Q: The target is the TubC N-terminal docking domain-containing protein from Planctomycetia, possibly just one domain of it.

Target sequence: MTARELLDELDRLRVRIVVEGGNTILRPEKGSNVAARMKQLEPDLARHRSELLELAGSDRWDQGWAVRRMAAADAAVAASGVPGTDPEVQAAVEQVLACHAERDRGGLEEWCQVIEQVVRDPKRRRRP

Starting nanobody, numbered sequentially along the chain: EVQLVESGGGLVQAGGSLRLSCVASGITISNNFMAWYRQPPGNERDWVATIHKGETEYADSVKGRFTVSRDNAKNTLYLQMNSLEPEDTATYYCWDFRGRIWGQGTLVTVSS

The predicted pose of the binder on its target:
């Protein structure tokens, strides 16, 4: 079952995808009887977790989280002494913005981590 | 040269209103991810409001009282602040994520 097909099945079952504390939670409508079907879907849900987050993320976009996450990465650059004009920092910034435009929570998190890793790299600290 | 300049700060009594402006030069801010932050005296900066393409989001402490907007023709970001409280006292900054640039800030003081 593809991730798109799986998302369509969750919609048919009236199961919402909710992201809480960085975890994905599947919430059936109250009073629905989908437990047996959801158990059958568990292997596909596990296999496609990242792609499901990407496909569903735009519908449940949390701007407050996104802005705080982006500001934390910016603060890491400021604290590091690596210039903000550093080409690898700038490239990662553009990827963060592309992920934001696509409402891609997983990608935004990953690229913010890349910014933080770039500025912690000992090789980067030796650049003029 | 990229520059953000905040203005419109001042002294206001609790319950009052102010409108802050952030004028951008050297970049076009339309559709950019931008935010208002504030730094209370002796504390760290924290976000207040964001705008991206036309969608807005607010920190819980200002929801219903503050409104962010953007005038593309004037290349200016605004923060309308209503029902001001003493806890809103801070230096307010605008921020553009793509440019990774902050303004110099404008001081807002809310007296009781």
């Amino acid at each position: 079952m593809t991730a798109r097909e799986l998302l369509d099945e969750l919609d048919r079952l009236r199961v919402r995808i909710v992201v809480e504390g960085g975890n994905t939670i599947l919430r059936p409508e109250k009073g629905s009887n989908v437990a047996a079907r959801m158990k059958q879907l568990e292997p596909d849900l596990a296999r496609h977790r990242s792609e499901l987050l990407e496909l569903a993320g735009s519908d449940r976009w949390d701007q407050g989280w996104a802005v705080r996450r982006m500001a934390a990465a910016d603060a890491a650059v400021a604290a590091s002494g690596v210039p903000g004009t550093d080409p690898e920092v700038q490239a990662a910034v553009e990827q963060v913005l592309a992920c934001h435009a696509e409402r891609d929570r997983g990608g935004l998190e990953e690229w913010c981590q890349v910014i933080e890793q770039v500025v912690r790299d000992p090789k980067r600290r030796r650049r003029p | 040269e990229v520059q953000l300049v905040e203005s419109g700060g001042g002294l206001v009594q609790a319950g009052g209103s102010l409108r802050l402006s952030c004028v951008a030069s050297g970049i076009t801010i339309s559709n950019n991810f931008m935010a208002w932050y504030r730094q209370p005296p002796g504390n760290e900066r924290d976000w207040v409001a964001t705008i991206h393409k036309g969608e807005t989001e607010y920190a819980d402490s200002v929801k219903g009282r503050f409104t962010v907007s953007r005038d593309n023709a004037k290349n200016t970001l605004y923060l309308q602040m209503n029902s001001l409280e003493p806890e809103d006292t801070a230096t307010y900054y605008c921020w553009d994520f793509r440019g990774r640039i902050w303004g110099q800030g404008t001081l807002v003081t809310v007296s009781s």

A: All structures and changes in binding here are computed, and none is confirmed by measurement.

Q: What happens with leucine in place of the nanobody's Phe97, in CDR3?

A: Predicted affinity decreases. In the baseline, the best design so far, Phe97 rests against the target's Met70, Val93, Val96 and Leu97, a hydrophobic patch on its helices. The variant has no reliable pose, so its contacts are unknown, but leucine may cover that patch less fully than a flat ring.

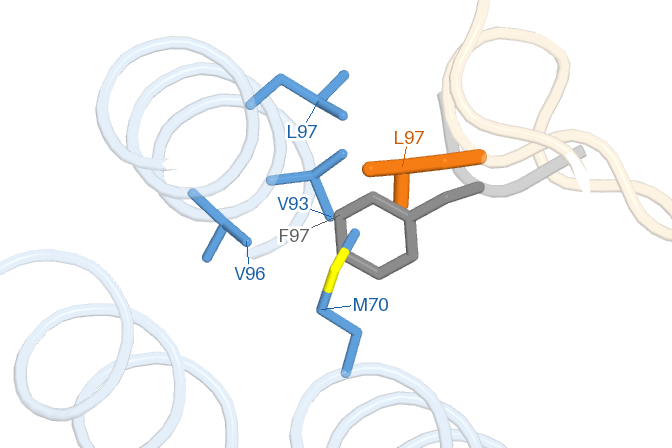
Leucine in place of Phe97, overlaid on the earlier pose, with the old side chain gray, the new one orange and target Met70, Val93, Val96 and Leu97 blue. In every panel, a dashed line is a polar contact in that particular model; only those that persist from model to model count as bonds in the text.

Q: And isoleucine in place of Phe97?

A: The modelled interaction gets weaker, and the binding geometry is again uncertain. Isoleucine is as hydrophobic as leucine but branches closer to the backbone. Hydrophobicity alone does not seem to be enough here.

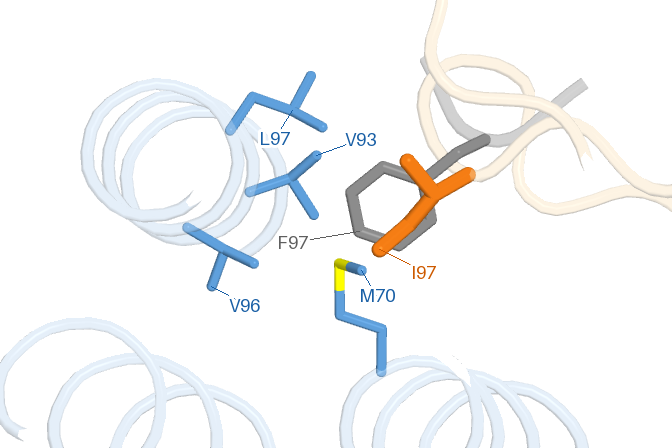
Isoleucine in place of Phe97, with target Met70, Val93, Val96 and Leu97.

Q: In CDR1, what about isoleucine in place of Phe33?

A: It lowers predicted affinity. The baseline's Phe33 lies against the target's Val67, Met70 and His100, sharing Met70 with the nanobody's Phe97. The variant cannot be placed with confidence; a smaller side chain may fail to span those residues.

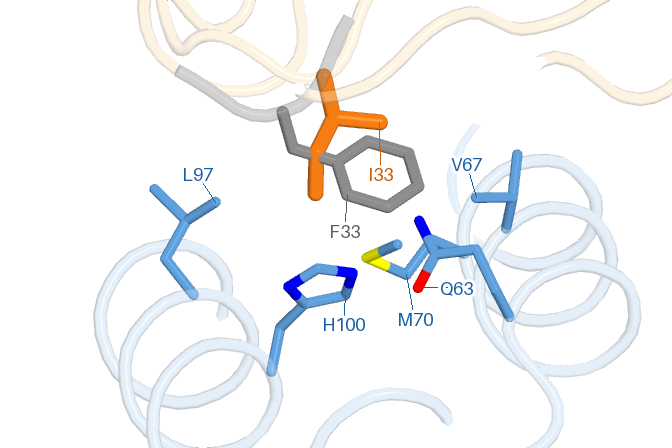
Isoleucine in place of Phe33, with target Gln63, Val67, Met70, Leu97 and His100.

Q: How does asparagine in place of Arg100, in CDR3, fare?

A: The modelled interaction weakens. Arg100 hydrogen-bonds to the backbone of the target's Gly84, in a loop, and leans on that residue and Val93. No dependable pose emerges for asparagine, which is much shorter and may offer too little reach or packing surface.

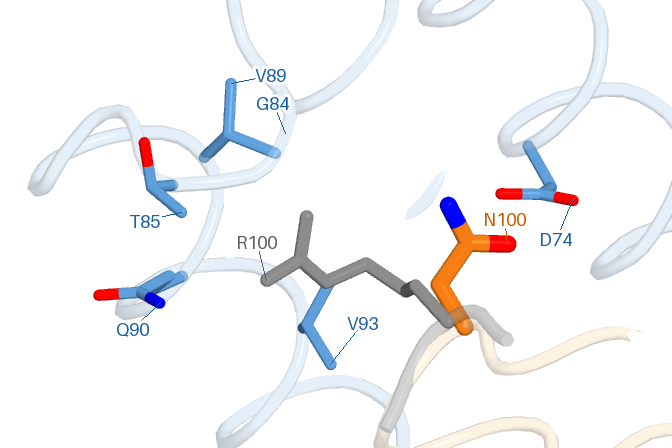
Asparagine in place of Arg100, overlaid on the earlier pose, with target Asp74, Gly84, Gln90 and Val93.

Q: What does serine in place of Phe97 do?

A: Predicted affinity decreases sharply, and the pose is unresolved. Serine is small and polar, so it would probably leave the target's hydrophobic patch largely uncovered, with no good partner for its hydroxyl.

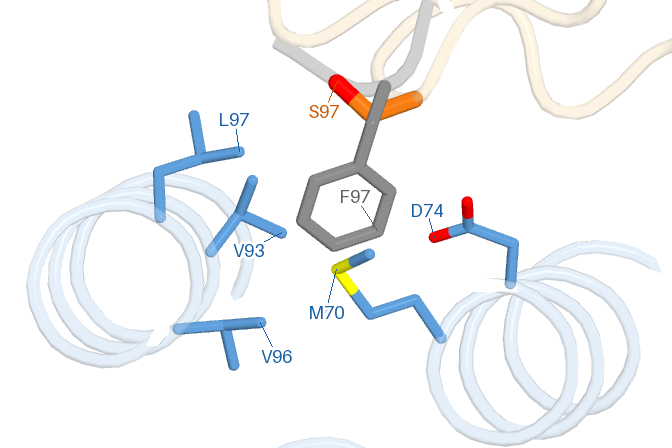
Serine in place of Phe97, with target Met70, Asp74, Val93, Val96 and Leu97.

Q: And methionine in place of Phe33?

A: This substitution weakens the modelled interaction and leaves the placement in doubt. Methionine is long and nonpolar, but flexible. The surface formed by the target's Val67, Met70 and His100 may be better served by a rigid, broad ring.

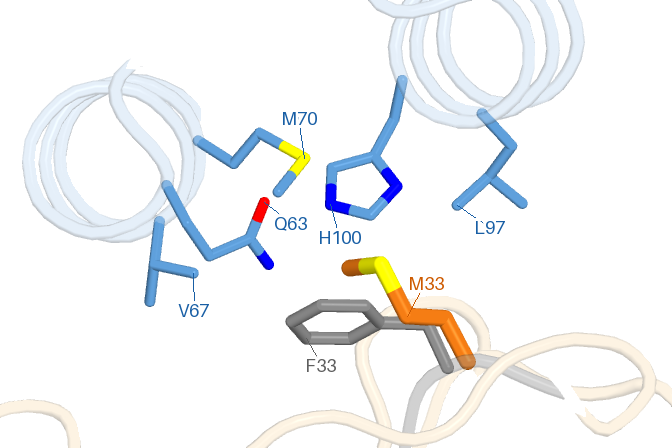
Methionine in place of Phe33, with target Gln63, Val67, Met70, Leu97 and His100.

Q: What comes of proline in place of Phe97?

A: Predicted affinity goes down, with no trustworthy pose. Proline's ring folds back onto its own backbone, so it is unlikely to reach into the patch as phenylalanine does. It could also distort CDR3.

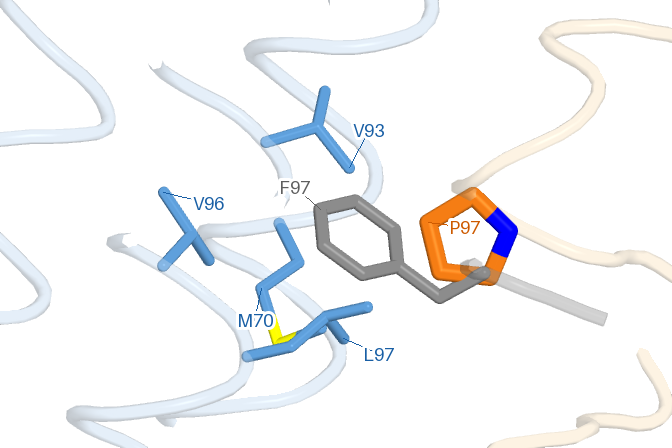
Proline in place of Phe97, with target Met70, Val93, Val96 and Leu97.

Q: In CDR2, what about glycine in place of Lys53?

A: Predicted affinity stays about the same. Lys53 only grazes the target's Ala101, and glycine makes no lasting contact, so this side chain appears to contribute little. The baseline keeps its lysine.

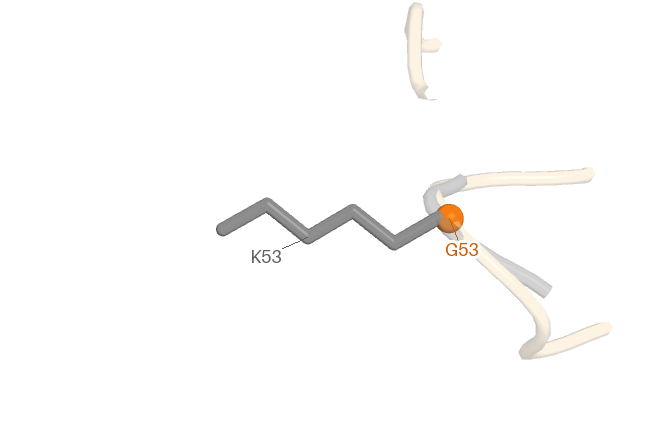
Glycine in place of Lys53, with the old binder overlaid on the new pose and no target residue near enough to draw.

Q: How about valine in place of Phe33?

A: The modelled interaction gets weaker. The pose is too uncertain to read, but valine is shorter than either isoleucine or methionine and probably cannot bridge from the target's Val67 to its His100.

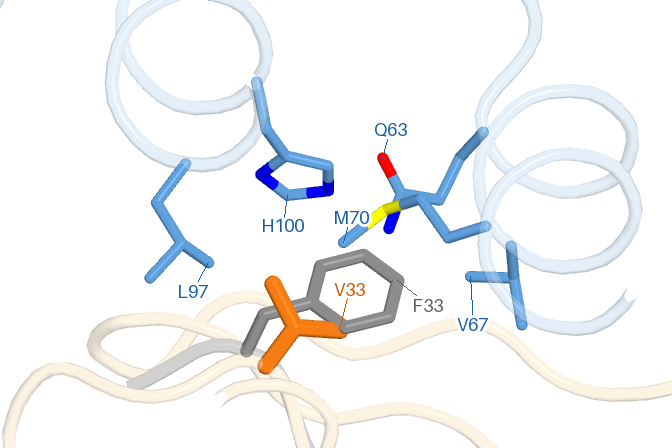
Valine in place of Phe33, with target Gln63, Val67, Met70, Leu97 and His100.

Q: What is the effect of phenylalanine in place of Trp95, in CDR3?

A: A decrease in predicted affinity. Trp95 lies against the target's Met70, Ala71 and Asp74, and hydrogen-bonds to Asp74. Phenylalanine is smaller and lacks the indole NH that donates such a bond. Either difference could matter, and the variant gives no firm pose to tell them apart.

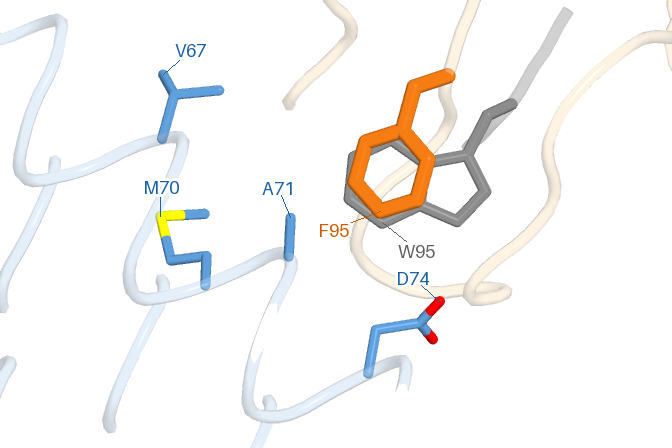
Phenylalanine in place of Trp95, with target Val67, Met70, Ala71 and Asp74.

Q: And aspartate in place of Asn32, in CDR1?

A: The modelled interaction gets much stronger, and this variant becomes the baseline. Neither side chain touches the target consistently, so the contacts do not explain the gain. An effect on loop shape or overall charge is possible, but speculative.

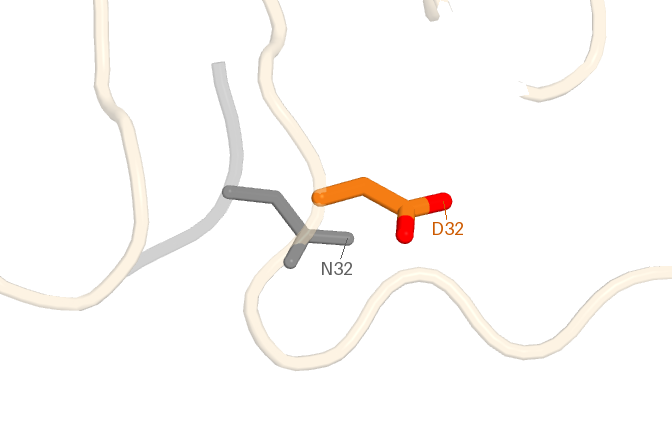
Aspartate in place of Asn32, with no target residue near enough to draw.

Q: With Asp32 carried forward, what does leucine in place of Phe33 do?

A: Predicted affinity falls steeply. In this baseline, Phe33 touches the target's Val67, Met70, Leu97 and His100; leucine keeps the others but loses Val67. Elsewhere, the nanobody's Asp46 loses its salt bridge to target Arg68, and its Trp95 stops packing against target Asp74. Its Thr50 gains contact with target Gln63, and its His52 with target His100 and Ala101. The ring may therefore help seat the whole nanobody.

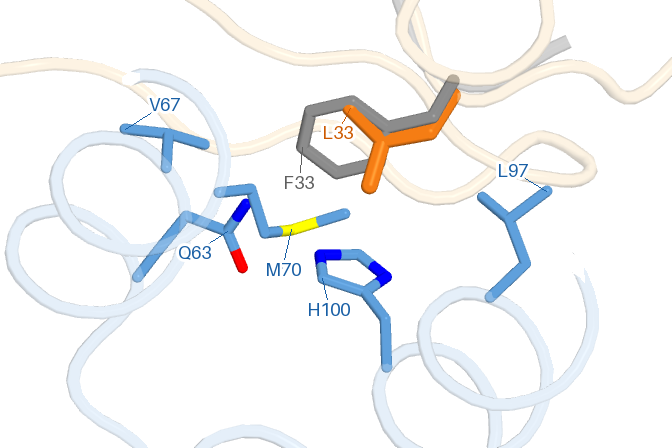
Leucine in place of Phe33, with target Gln63, Val67, Met70, Leu97 and His100.

Q: What about tryptophan in place of Arg98, in CDR3?

A: The modelled interaction gets far weaker. Arg98 forms a salt bridge with the target's Glu94, whereas tryptophan presses against the target's Val93, Glu94 and Leu97. The added packing evidently does not help, perhaps because the bulky ring fits awkwardly beside the charged glutamate.

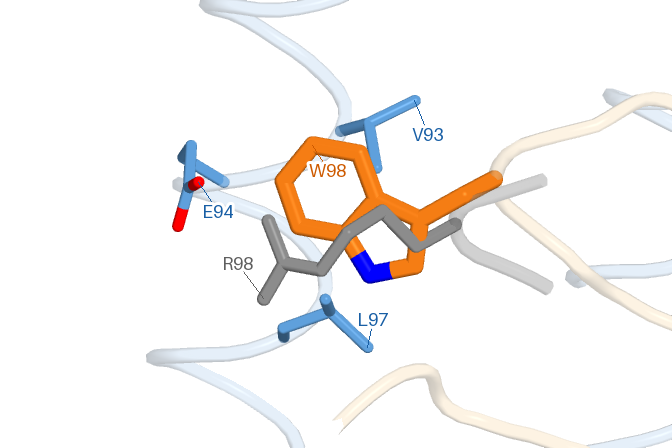
Tryptophan in place of Arg98, with target Val93, Glu94 and Leu97.

Q: And asparagine in place of Arg98?

A: Predicted affinity increases, and Asn98 joins the baseline. Asparagine gives up the salt bridge and only brushes the target's Val93 and Leu97, while the nanobody's His52 loses its hydrogen bond to target His100. These contacts do not account for the gain. They do suggest that the salt bridge is dispensable, and that tryptophan's difficulty lies more in its bulk or nonpolar character.

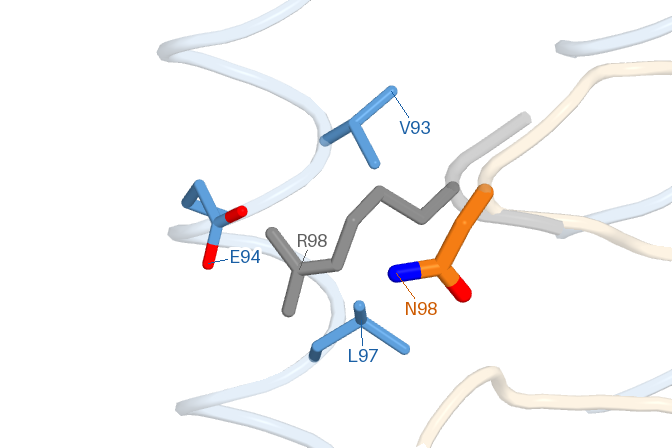
Asparagine in place of Arg98, with target Val93, Glu94 and Leu97.

Q: On that baseline, how does glutamate in place of Phe97 fare?

A: The modelled interaction weakens greatly, and no reliable pose is found. Putting a carboxylate among the target's Met70, Val93, Val96 and Leu97 would probably strip it of water without supplying a compensating charge.

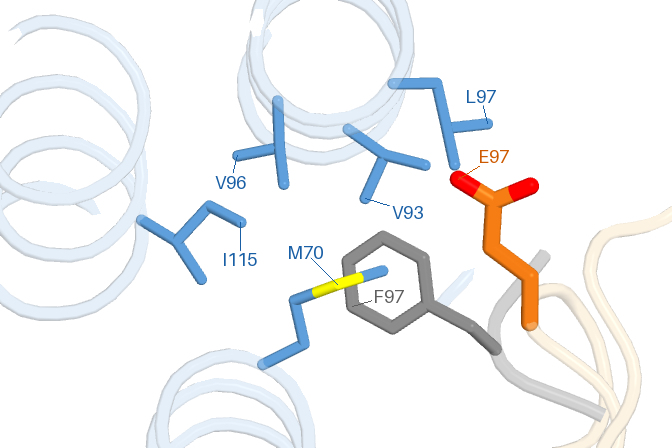
Glutamate in place of Phe97, overlaid on the earlier pose, with target Met70, Val93, Val96, Leu97 and Ile115.

Q: What happens with histidine in place of Arg100?

A: The modelled interaction gets stronger, so this substitution is carried forward. Here Arg100 packs against the target's Asp74, Val77 and Gly84 and bonds to the Gly84 backbone. Histidine keeps the packing and trades that bond for hydrogen bonds to target Asp74 and Gln90. The backbone of the nanobody's Asn98 also gains a bond to Gln90. A compact ring that can both donate and accept hydrogen bonds seems to suit this spot.

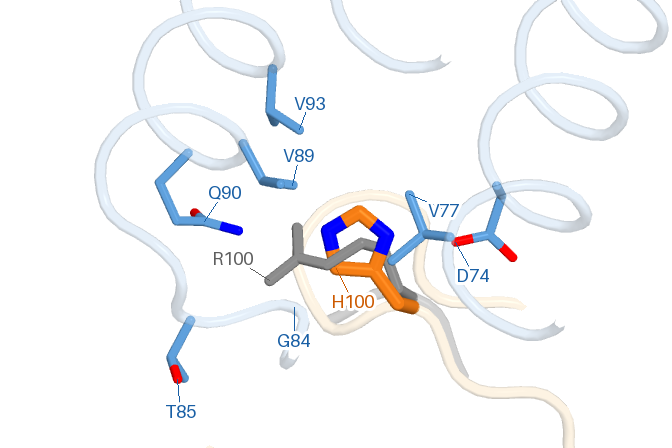
Histidine in place of Arg100, with target Asp74, Val77, Gly84, Gln90 and Val93.

Q: And histidine in place of Phe33?

A: Predicted affinity decreases by a wide margin, and the pose becomes uncertain. Histidine is aromatic, but smaller and more polar than phenylalanine, so it is probably a poor match for the target's Val67, Met70 and Leu97.

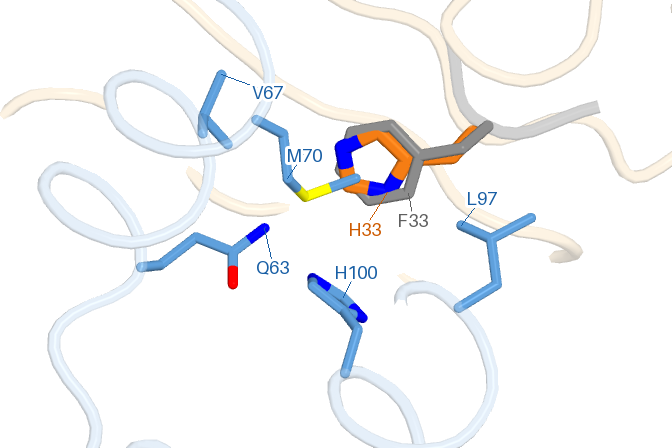
Histidine in place of Phe33, with target Gln63, Val67, Met70, Leu97 and His100.

Q: What does isoleucine in place of Phe97 do now that the baseline has Asp32, Asn98 and His100?

A: The modelled interaction gets much weaker. Isoleucine touches the target's Met70 and Asp74 but loses Val93, Val96 and Leu97. The nanobody also loses Glu55's salt bridge to target Arg103, Asn98's backbone bond to target Gln90, and its own His100's contact with target Val77. This suggests that Phe97 anchors contacts well beyond its own.

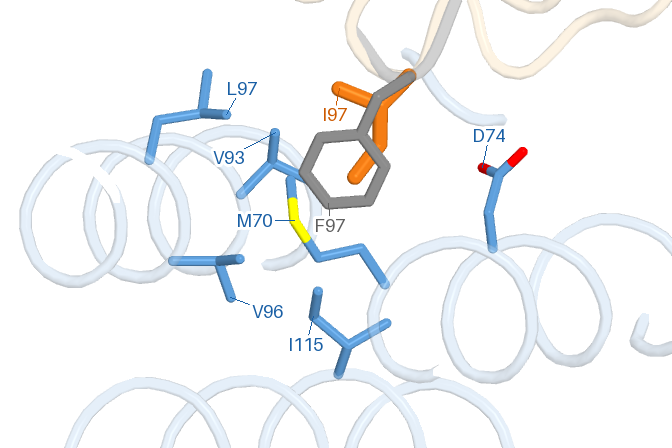
Isoleucine in place of Phe97, with target Met70, Asp74, Val93, Val96, Leu97 and Ile115.

Q: Which design comes out best overall?

A: The one with aspartate in place of Asn32, asparagine in place of Arg98 and histidine in place of Arg100. Its predicted affinity is far higher than the starting nanobody's, and its interface is modelled with confidence.

Final sequence: EVQLVESGGGLVQAGGSLRLSCVASGITISNDFMAWYRQPPGNERDWVATIHKGETEYADSVKGRFTVSRDNAKNTLYLQMNSLEPEDTATYYCWDFNGHIWGQGTLVTVSS

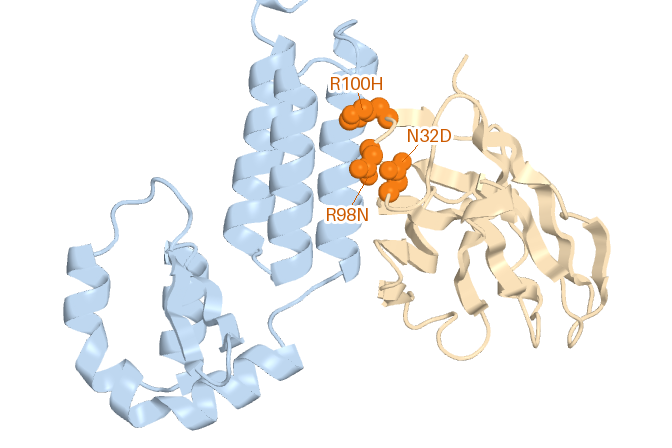
The whole final complex, with the target pale blue, the nanobody pale orange and side chains that differ from the start as orange spheres.

Q: What does this target want from a binder?

A: The predictions favor large aromatic side chains against its helices. Nanobody Phe33 covers target Val67, Met70, Leu97 and His100, and nanobody Phe97 covers target Met70, Val93, Val96 and Leu97. Trp95 adds packing and a hydrogen bond to target Asp74.

Around that core, they favor histidine at nanobody position 100, bonding to target Asp74 and Gln90, and a small polar residue such as asparagine at 98. Aspartate is preferred at 32 for reasons the contacts leave open, while the side chain at 53 seems to matter little. The nanobody's Tyr37, Trp47 and Thr50 also meet target Val67, and salt bridges join its Asp46 to target Arg68 and its Glu55 and Glu57 to target Arg103, though no variant tests these positions.

On the nanobody, the predictions argue against aliphatic or polar replacements at 33 and 97, a charge or proline at 97, a smaller ring without a hydrogen-bond donor at 95, tryptophan at 98 and asparagine at 100.